# Shaping a minibinder against a Fusobacterium lipoprotein

The target, a membrane lipoprotein lipid attachment site-containing protein from Fusobacterium, or possibly one domain of it: MKKIFLFLTLALSLVLTGCSNDQDYIDAVKSIVVEDVLYSNTTEELAANAIGIATNQKVDVSQLTWKVDGKTRDGKVIVADYNNNRVYFTTVKNGDYIEYTYADIYIITAENKKLTLNELYYTDVVNSFTNLFNQ

The starting minibinder, 79 residues long: MSLREKKAEARKALRELNEEYERRMEELLQMVIENRASKGKIPEEERREIEERLQREILSLIEKYFKRREELLKVLAAQ

In silico complex, binder last:
Amino acid sequence: MKKIFLFLTLALSLVLTGCSNDQDYIDAVKSIVVEDVLYSNTTEELAANAIGIATNQKVDVSQLTWKVDGKTRDGKVIVADYNNNRVYFTTVKNGDYIEYTYADIYIITAENKKLTLNELYYTDVVNSFTNLFNQ
Amino acid sequence: MSLREKKAEARKALRELNEEYERRMEELLQMVIENRASKGKIPEEERREIEERLQREILSLIEKYFKRREELLKVLAAQ
């Protein structure tokens, strides 16, 4: 049984100053290390796992497309997409770092259902136990 | 109580919630293992009833855990 992790409020990456175009910004966000959030070690793994859990599919990071979907006060809204299942990261550039708060992560599924990170954890745990008892 | 103090209380409550959940889940999963190992030693109907009860207890534990976790995370996210 995988442990349920104590929540962490912040993901950070060291970003060299001068990350000025959208693709460089996206690449920096994708590489942000997370502390085993949603069974993931990087932001791009987190996005793939979020979509995989929400859709009950296996999703690989290479299947994701990424875009900037808006601006924050000092950063950008970054979206990972697979088949219109969209994971949103509200990021802030704080000096040399890009950061986001785990509480602000959410997915909007192709059916327009919104799920938070906590709801994704709940879904995955329930699915795992349902599968265990159906064996 | 200040926001900072409420957040400190919530962090403590979340740690305690996680510890209790892990302990209770481990107990319930061990009971599932033991009940499955009793196949052939007790009537199958009794074994099935025990497994169904354990299933309900596990799902109830999961539901209660995630409801409380959500409440605490909202406190920690407050501005």

The site is a largely helical, hydrophobic stretch of the target. At one end, target F129 and F133 meet binder M25, L29 and V32 from helix 1, and E51, Q55 and I58 from helix 2. In the middle, target Y121, Y122 and V125 form a patch for binder I62 and F66. At the other end, polar target N118 meets binder R69 and L73.

All structures and binding effects here are computed predictions, not experimental results. Each step makes changes to the current lead, the best binder so far, and a variant is carried forward only if it improves on that lead.

## Helix 2 along the aromatic surface

Q: Does the variant with L14F, R15E and F66I bind less well than the starting design?

A: Yes, it is predicted to bind far less well. Binder F66 lies against target Y121, Y122 and V125, while binder L14 and R15 have no steady partners. The variant cannot be placed reliably on the target. Isoleucine may cover the tyrosines poorly, but the changes are not tested separately.

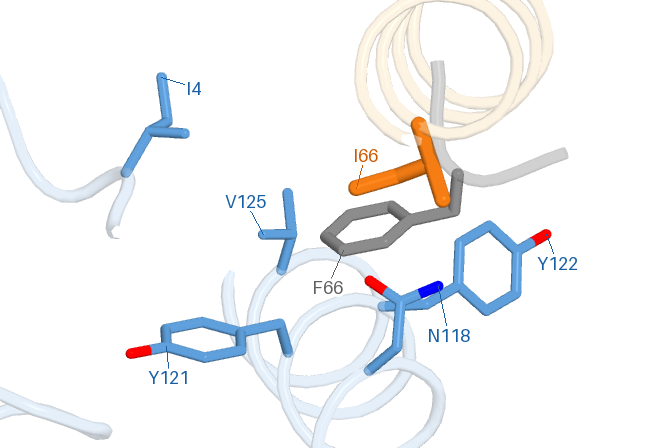
F66I beside target N118, Y121, Y122 and V125, with the old side chain gray, the new one orange and target residues blue. Dashes in these pictures mark polar contacts in a single prediction; the text counts only contacts that most of the models share.

Q: Would L14F, R36E, Y65L and F66Y together make any difference to binding?

A: Yes, predicted binding is far weaker, with no dependable pose. In the lead, binder R36 hydrogen-bonds to the backbone of target L132, and glutamate cannot replace it as a donor. That may matter, as may the changes at the tyrosine patch or at binder L14 and Y65, which lack steady target contacts.

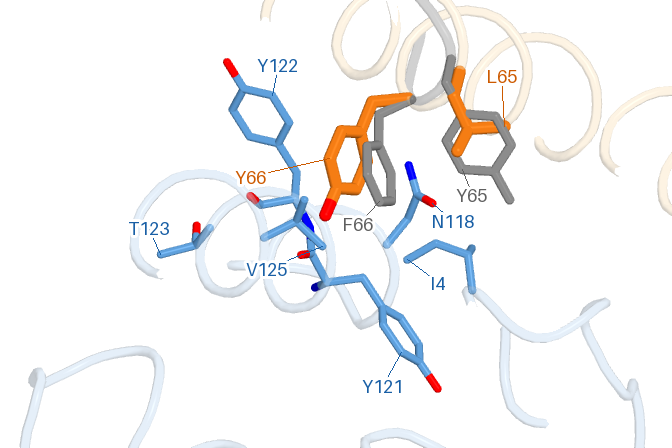
F66Y and Y65L, overlaid on the earlier pose, near target Y121, Y122 and V125.

Q: What is the verdict on Q55K?

A: Beneficial in the prediction, so this becomes the current lead. Binder Q55 rests on target F133, whereas K55 also reaches target F129, plausibly because lysine's long hydrocarbon stem suits aromatic rings. Elsewhere, binder R69 gains a hydrogen bond to target Y102, binder L73 settles against that same tyrosine, and binder R15 meets target V37.

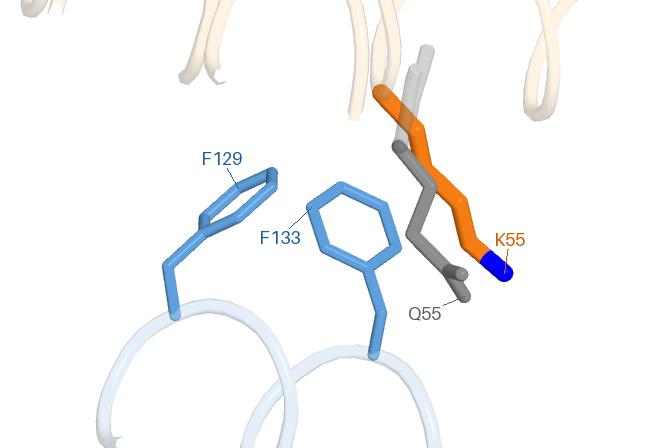
Q55K beside target F129 and F133.

Q: Are K55L, E63Y and L73F good or bad for binding?

A: Bad, by a large predicted margin. Binder L55 keeps target F133 but loses F129. Binder F73 trades target Y102 and N118 for F7, and position 63 still only grazes target Y122. The binder shifts, losing contacts that include its R69 hydrogen bond to target Y102. The larger ring at 73 may not fit leucine's place, although its effect is not isolated.

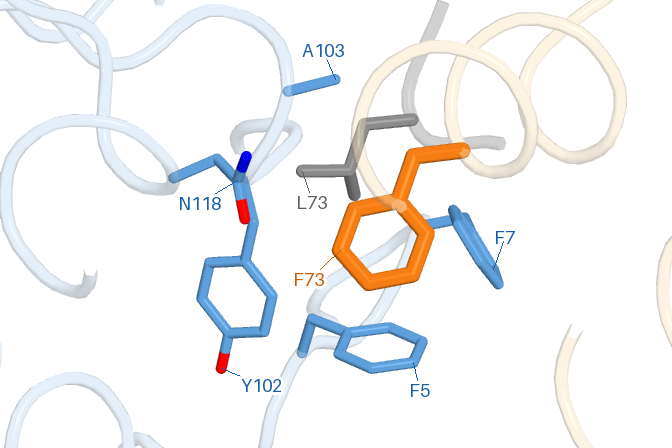
L73F with target F7, Y102 and N118.

Q: Does a variant carrying K55R, F66I and L73F bind less well than the current lead?

A: Yes, modelled binding falls steeply, and no clear pose emerges. These changes span helix 2, altering the partners of target F129 and F133, the tyrosine patch, and target Y102 and N118. Each preserves charge or hydrophobicity, which suggests that shape matters too.

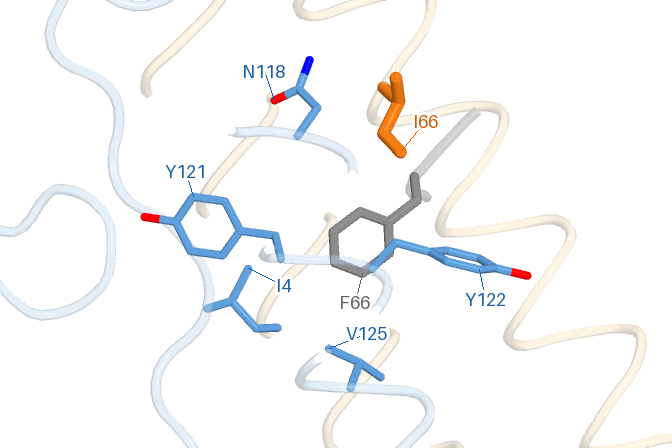
F66I near target N118, Y121, Y122 and V125.

## The binder's ends and the middle of helix 2

Q: Would Q79R alter binding?

A: No, predicted binding is essentially unchanged, and the lead stays. Neither glutamine nor arginine at the binder's last position contacts the target steadily, so the added charge has no evident partner.

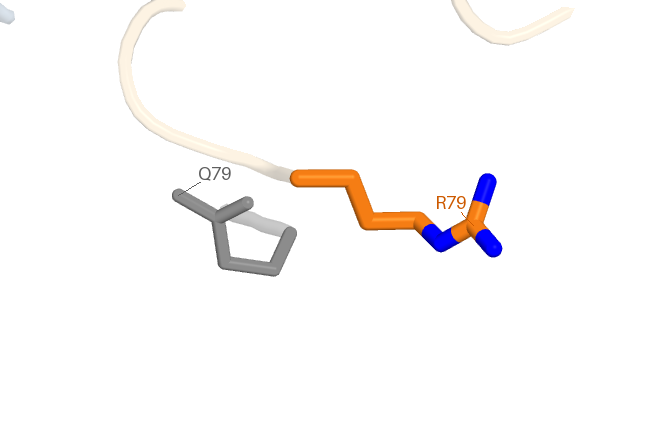
Q79R, with no target residue close enough to draw.

Q: And the verdict on R11H?

A: Neutral, as computed, so it is not kept. Binder R11 on helix 1 has no steady contact, and histidine only brushes target T9 and L10, probably too lightly to matter.

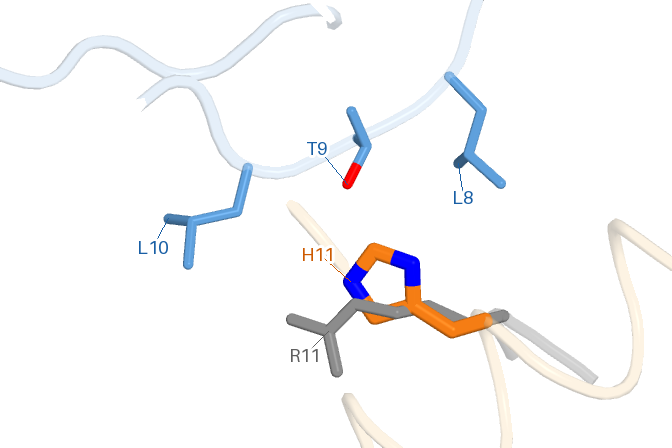
R11H near target L8, T9 and L10.

Q: Good or bad for binding: I58A, F66M and R69N?

A: Very bad, the prediction says, leaving the pose uncertain. Alanine shrinks the side chain that meets target F129 and F133, methionine removes the ring at the tyrosine patch, and asparagine is shorter than the arginine that hydrogen-bonds to target Y102 and N118. Any of these could contribute.

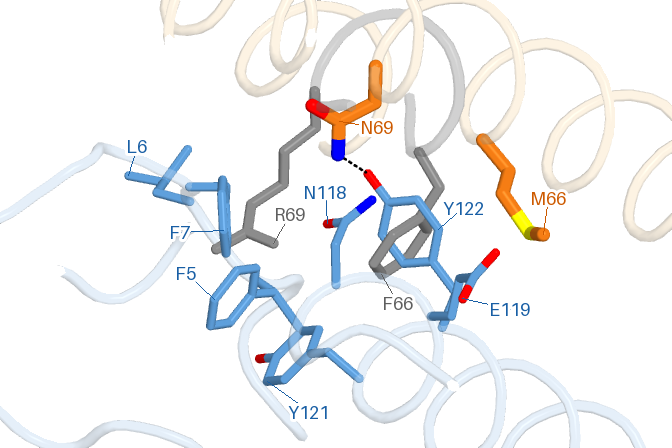
F66M and R69N near target N118, Y121 and Y122.

Q: Does the I58V variant bind less well than the current lead?

A: No, it is expected to bind about as well, and I58 stays. Valine still reaches target F129 and F133, so one carbon seems dispensable here. Binder E63 gains packing against target Y122, while binder R15 loses target V37.

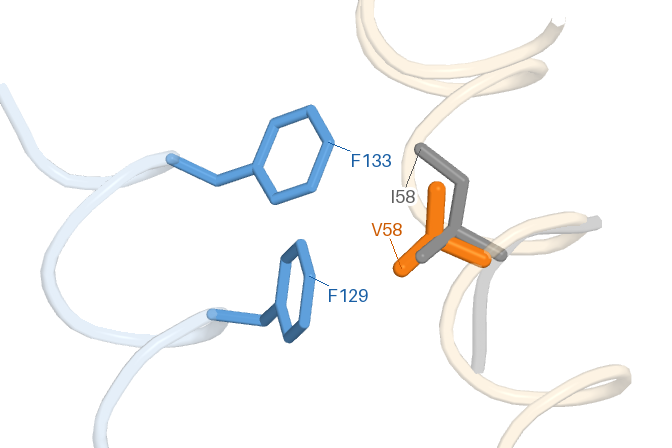
I58V against target F129 and F133.

Q: Would R11N, I58L and F66D leave the design binding any differently?

A: Yes, far more weakly in the model, with no reliable placement. Aspartate puts a charge where binder F66 covers target Y121, Y122 and V125, and burying an unpaired charge is usually costly. This is a likely cause, though the reshaped position 58 or peripheral position 11 could contribute.

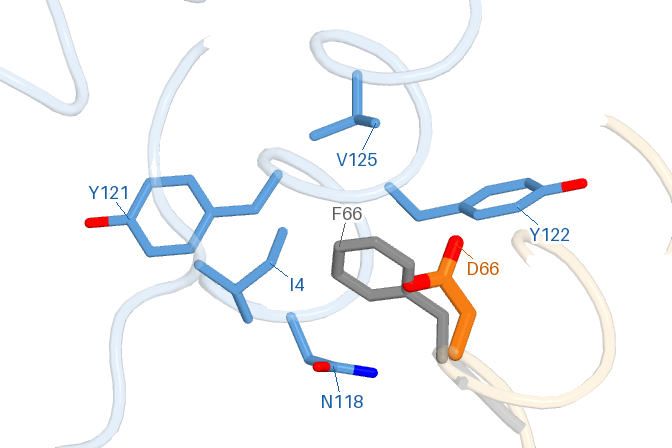
F66D, overlaid on the earlier pose, beside target Y121, Y122 and V125.

## Around the target's F129 and F133

Q: What is the verdict on L59F, I62V, F66Y and Q79R?

A: Beneficial for predicted binding, and all four enter the current lead. Binder L59 touches only target F129, whereas F59 spreads across target V126, F129, T130 and F133. Binder V62 retains target Y122, V125 and F129. Binder Y66 preserves both the packing at the tyrosine patch and the backbone hydrogen bond with target N118, while R79 remains unpartnered. Binder M25 and L29 also regain their starting contacts with target F129.

The broader reach of F59 is an attractive explanation, though this step does not isolate it. F66Y, earlier part of a losing combination, is evidently tolerated here.

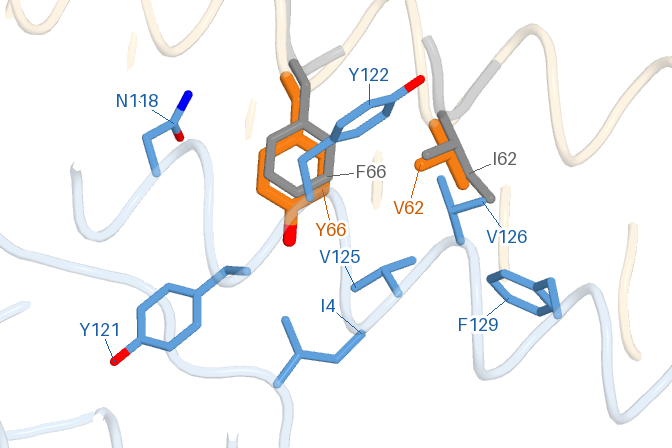
F66Y and I62V beside target Y121, Y122, V125 and F129.

Q: Are R15E, E22S, K55L and E70P good or bad for binding?

A: Bad, with a large predicted loss and no settled pose. In the lead, binder R15 meets target V37, binder E22 skims target L38, and binder K55 lies on target F133. Proline removes the negative charge of binder E70 near target E119, but it may also distort helix 2, which carries most of the interface.

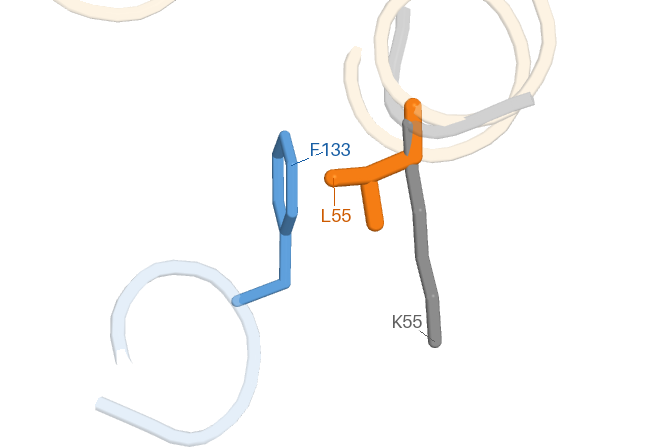
K55L, overlaid on the earlier pose, beside target F133.

Q: Does the M25F variant bind less well than the current lead?

A: Yes, less well by prediction. Both side chains reach from helix 1 to target F129, and binder E70 even loses its close approach to the like charge of target E119. The contacts do not explain the decline.

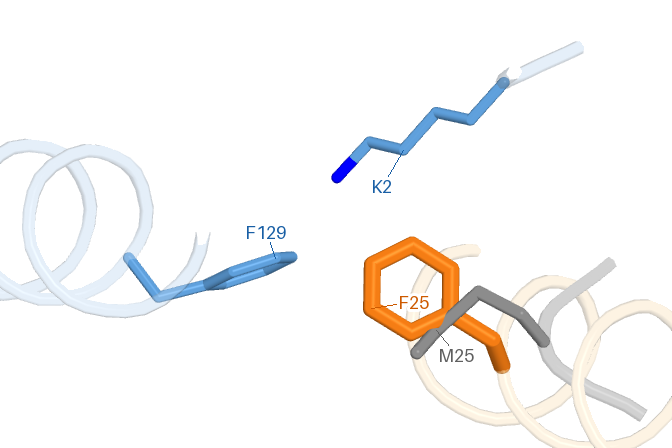
M25F with target K2 and F129.

Q: Would L29I, F59H and E70R affect binding?

A: Yes, computed binding is much weaker, and the pose is unresolved. Histidine is more polar than binder F59 and may suit the surface around target V126, F129 and F133 poorly. Isoleucine at 29 reshapes another partner of target F129. Arginine at 70 could in principle attract target E119, but it does not rescue this combination.

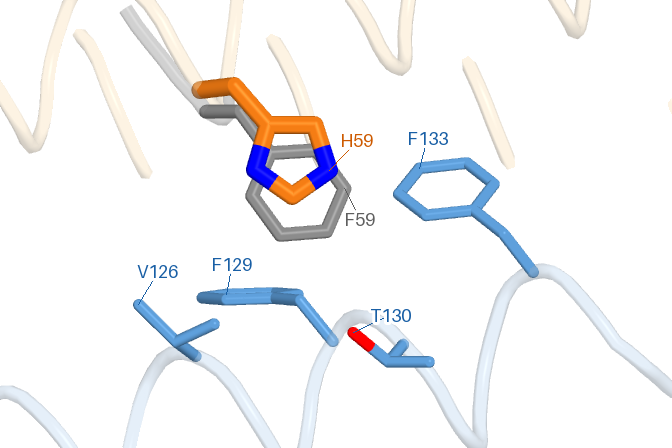
F59H, overlaid on the earlier pose, among target V126, F129, T130 and F133.

## The rim and the central face

Q: What is the verdict on E22F, Y66M and L73V?

A: Strongly detrimental in the model, which finds no convincing pose. Binder E22 is only lightly in touch with target L38, but Y66 covers the tyrosine patch and L73 meets target T9, Y102 and N118. Losing the ring and shortening the leucine plausibly thin the packing at this end.

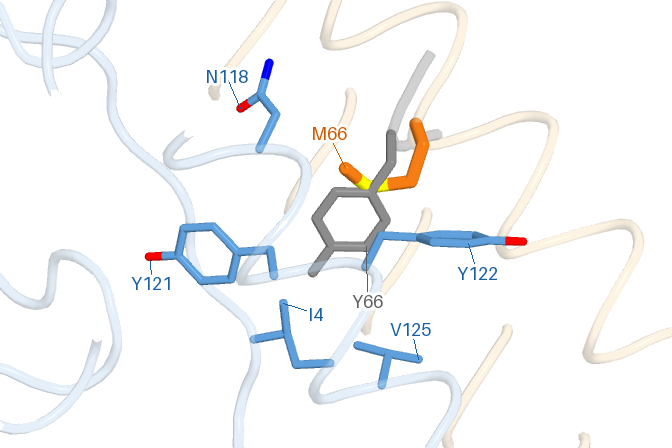
Y66M near target N118, Y121, Y122 and V125.

Q: Good or bad for binding: L17N, N18H and E70G?

A: Good, as predicted, and all three join the current lead. Position 17 has no steady contact before or after, while position 18 exchanges faint contacts with target L6 and D36 for one with target I4. Glycine at 70 just grazes target N118 and removes the acid beside target E119. Relief of that repulsion may explain the gain, even though glycine usually destabilizes helices, but the helix 1 changes could share the credit.

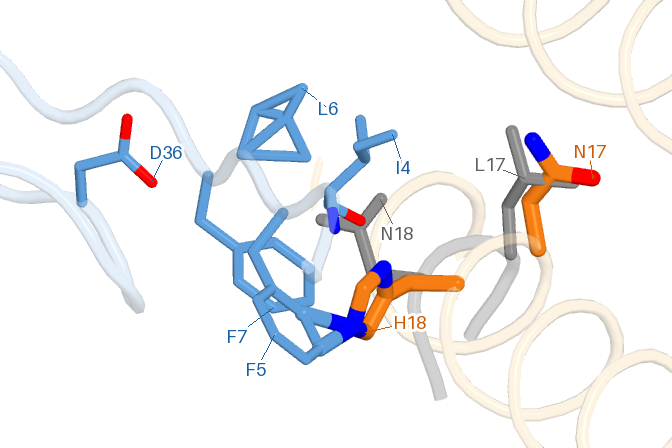
N18H and L17N near target I4, L6 and D36.

Q: Does the F59R variant bind less well than the current lead?

A: Yes, it is predicted to bind less well. Binder F59 contacts target V126, F129, T130 and F133, and arginine keeps only V126. This single change supports the idea that a broad nonpolar ring suits the position.

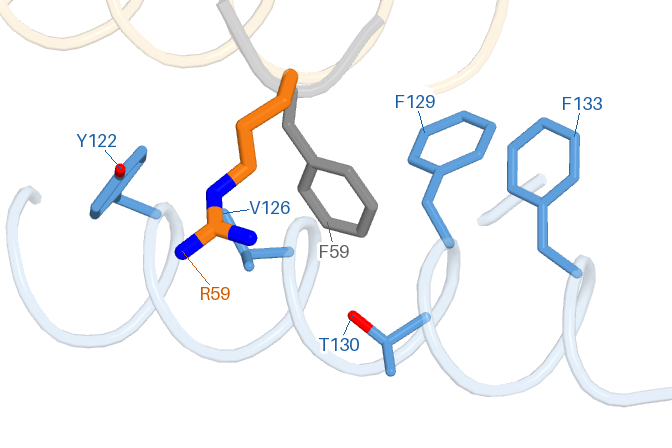
F59R among target V126, F129, T130 and F133.

Q: Would L14F, Y21M, I58W and R69L make the design bind differently?

A: Yes, far more weakly as modelled, without a trustworthy pose. Leucine cannot make the side-chain hydrogen bonds of binder R69 to target Y102 and N118, and tryptophan may crowd target F129 and F133. Binder L14 and Y21 have little or no target contact, though changing them could disturb the binder's fold.

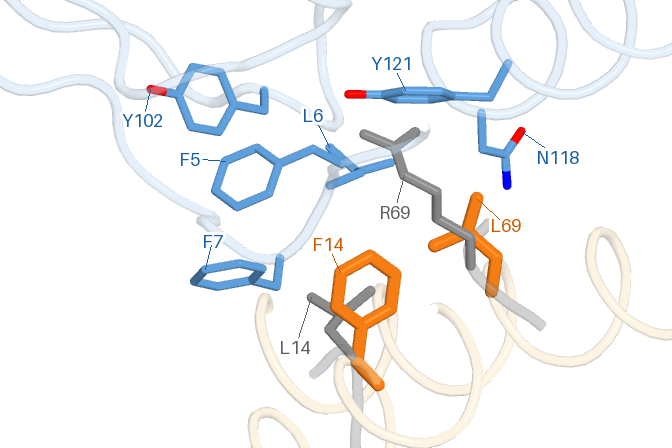
R69L and L14F near target F7, Y102 and N118.

Q: What is the verdict on E63K?

A: Neutral for predicted binding, so the lead stands. Lysine rests against target Y122, which binder E63 only brushes, but neither the closer contact nor the reversed charge brings a clear gain.

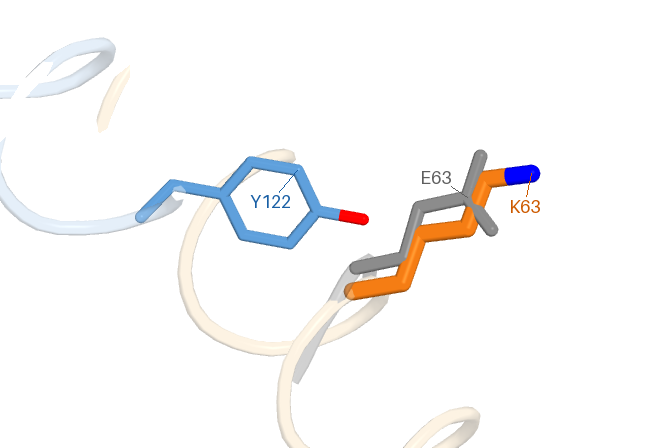
E63K beside target Y122.

## The whole interface

The best design carries L17N, N18H, Q55K, L59F, I62V, F66Y, E70G and Q79R. It is predicted to bind far better than the start, with a confidently modelled interface.

Its sequence: MSLREKKAEARKALRENHEEYERRMEELLQMVIENRASKGKIPEEERREIEERLKREIFSLVEKYYKRRGELLKVLAAR

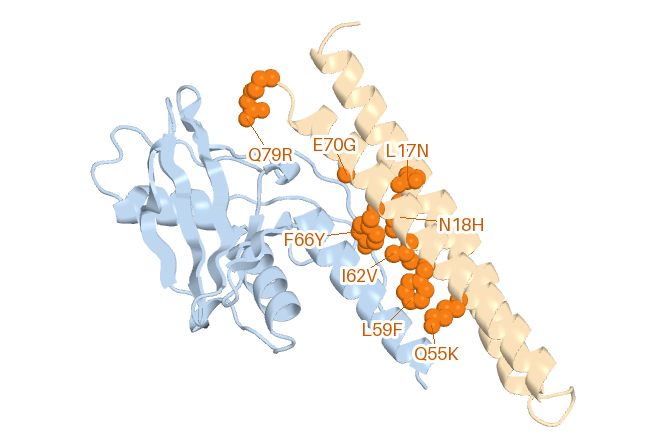
The final complex, with the target pale blue, the binder pale orange and side chains that differ from the start as orange spheres.

The predictions favor hydrophobic cover for target F129 and F133. Single changes support phenylalanine over arginine at binder position 59, lysine over glutamine at 55, and methionine over phenylalanine at 25, while 58 accepts isoleucine or valine. Binder L29, V32 and E51 complete this cluster, and R36 bonds to the target backbone nearby.

At the tyrosine patch, the favored binders have isoleucine or valine at 62 and phenylalanine or tyrosine at 66. For target Y102 and N118, they keep a long hydrogen-bond donor, R69, beside the aliphatic L73, and the best also drops the acid facing target E119. These preferences rest on combined changes and are less certain.

The predictions argue against charged or polar replacements at 59 and, more tentatively, against losing the ring at 66, giving up the hydrogen bonds of R36 or R69, or putting proline in helix 2. The single changes at binder positions 11, 63 and 79 matter little, so the face to protect is the one running along helix 2 from K55 to L73.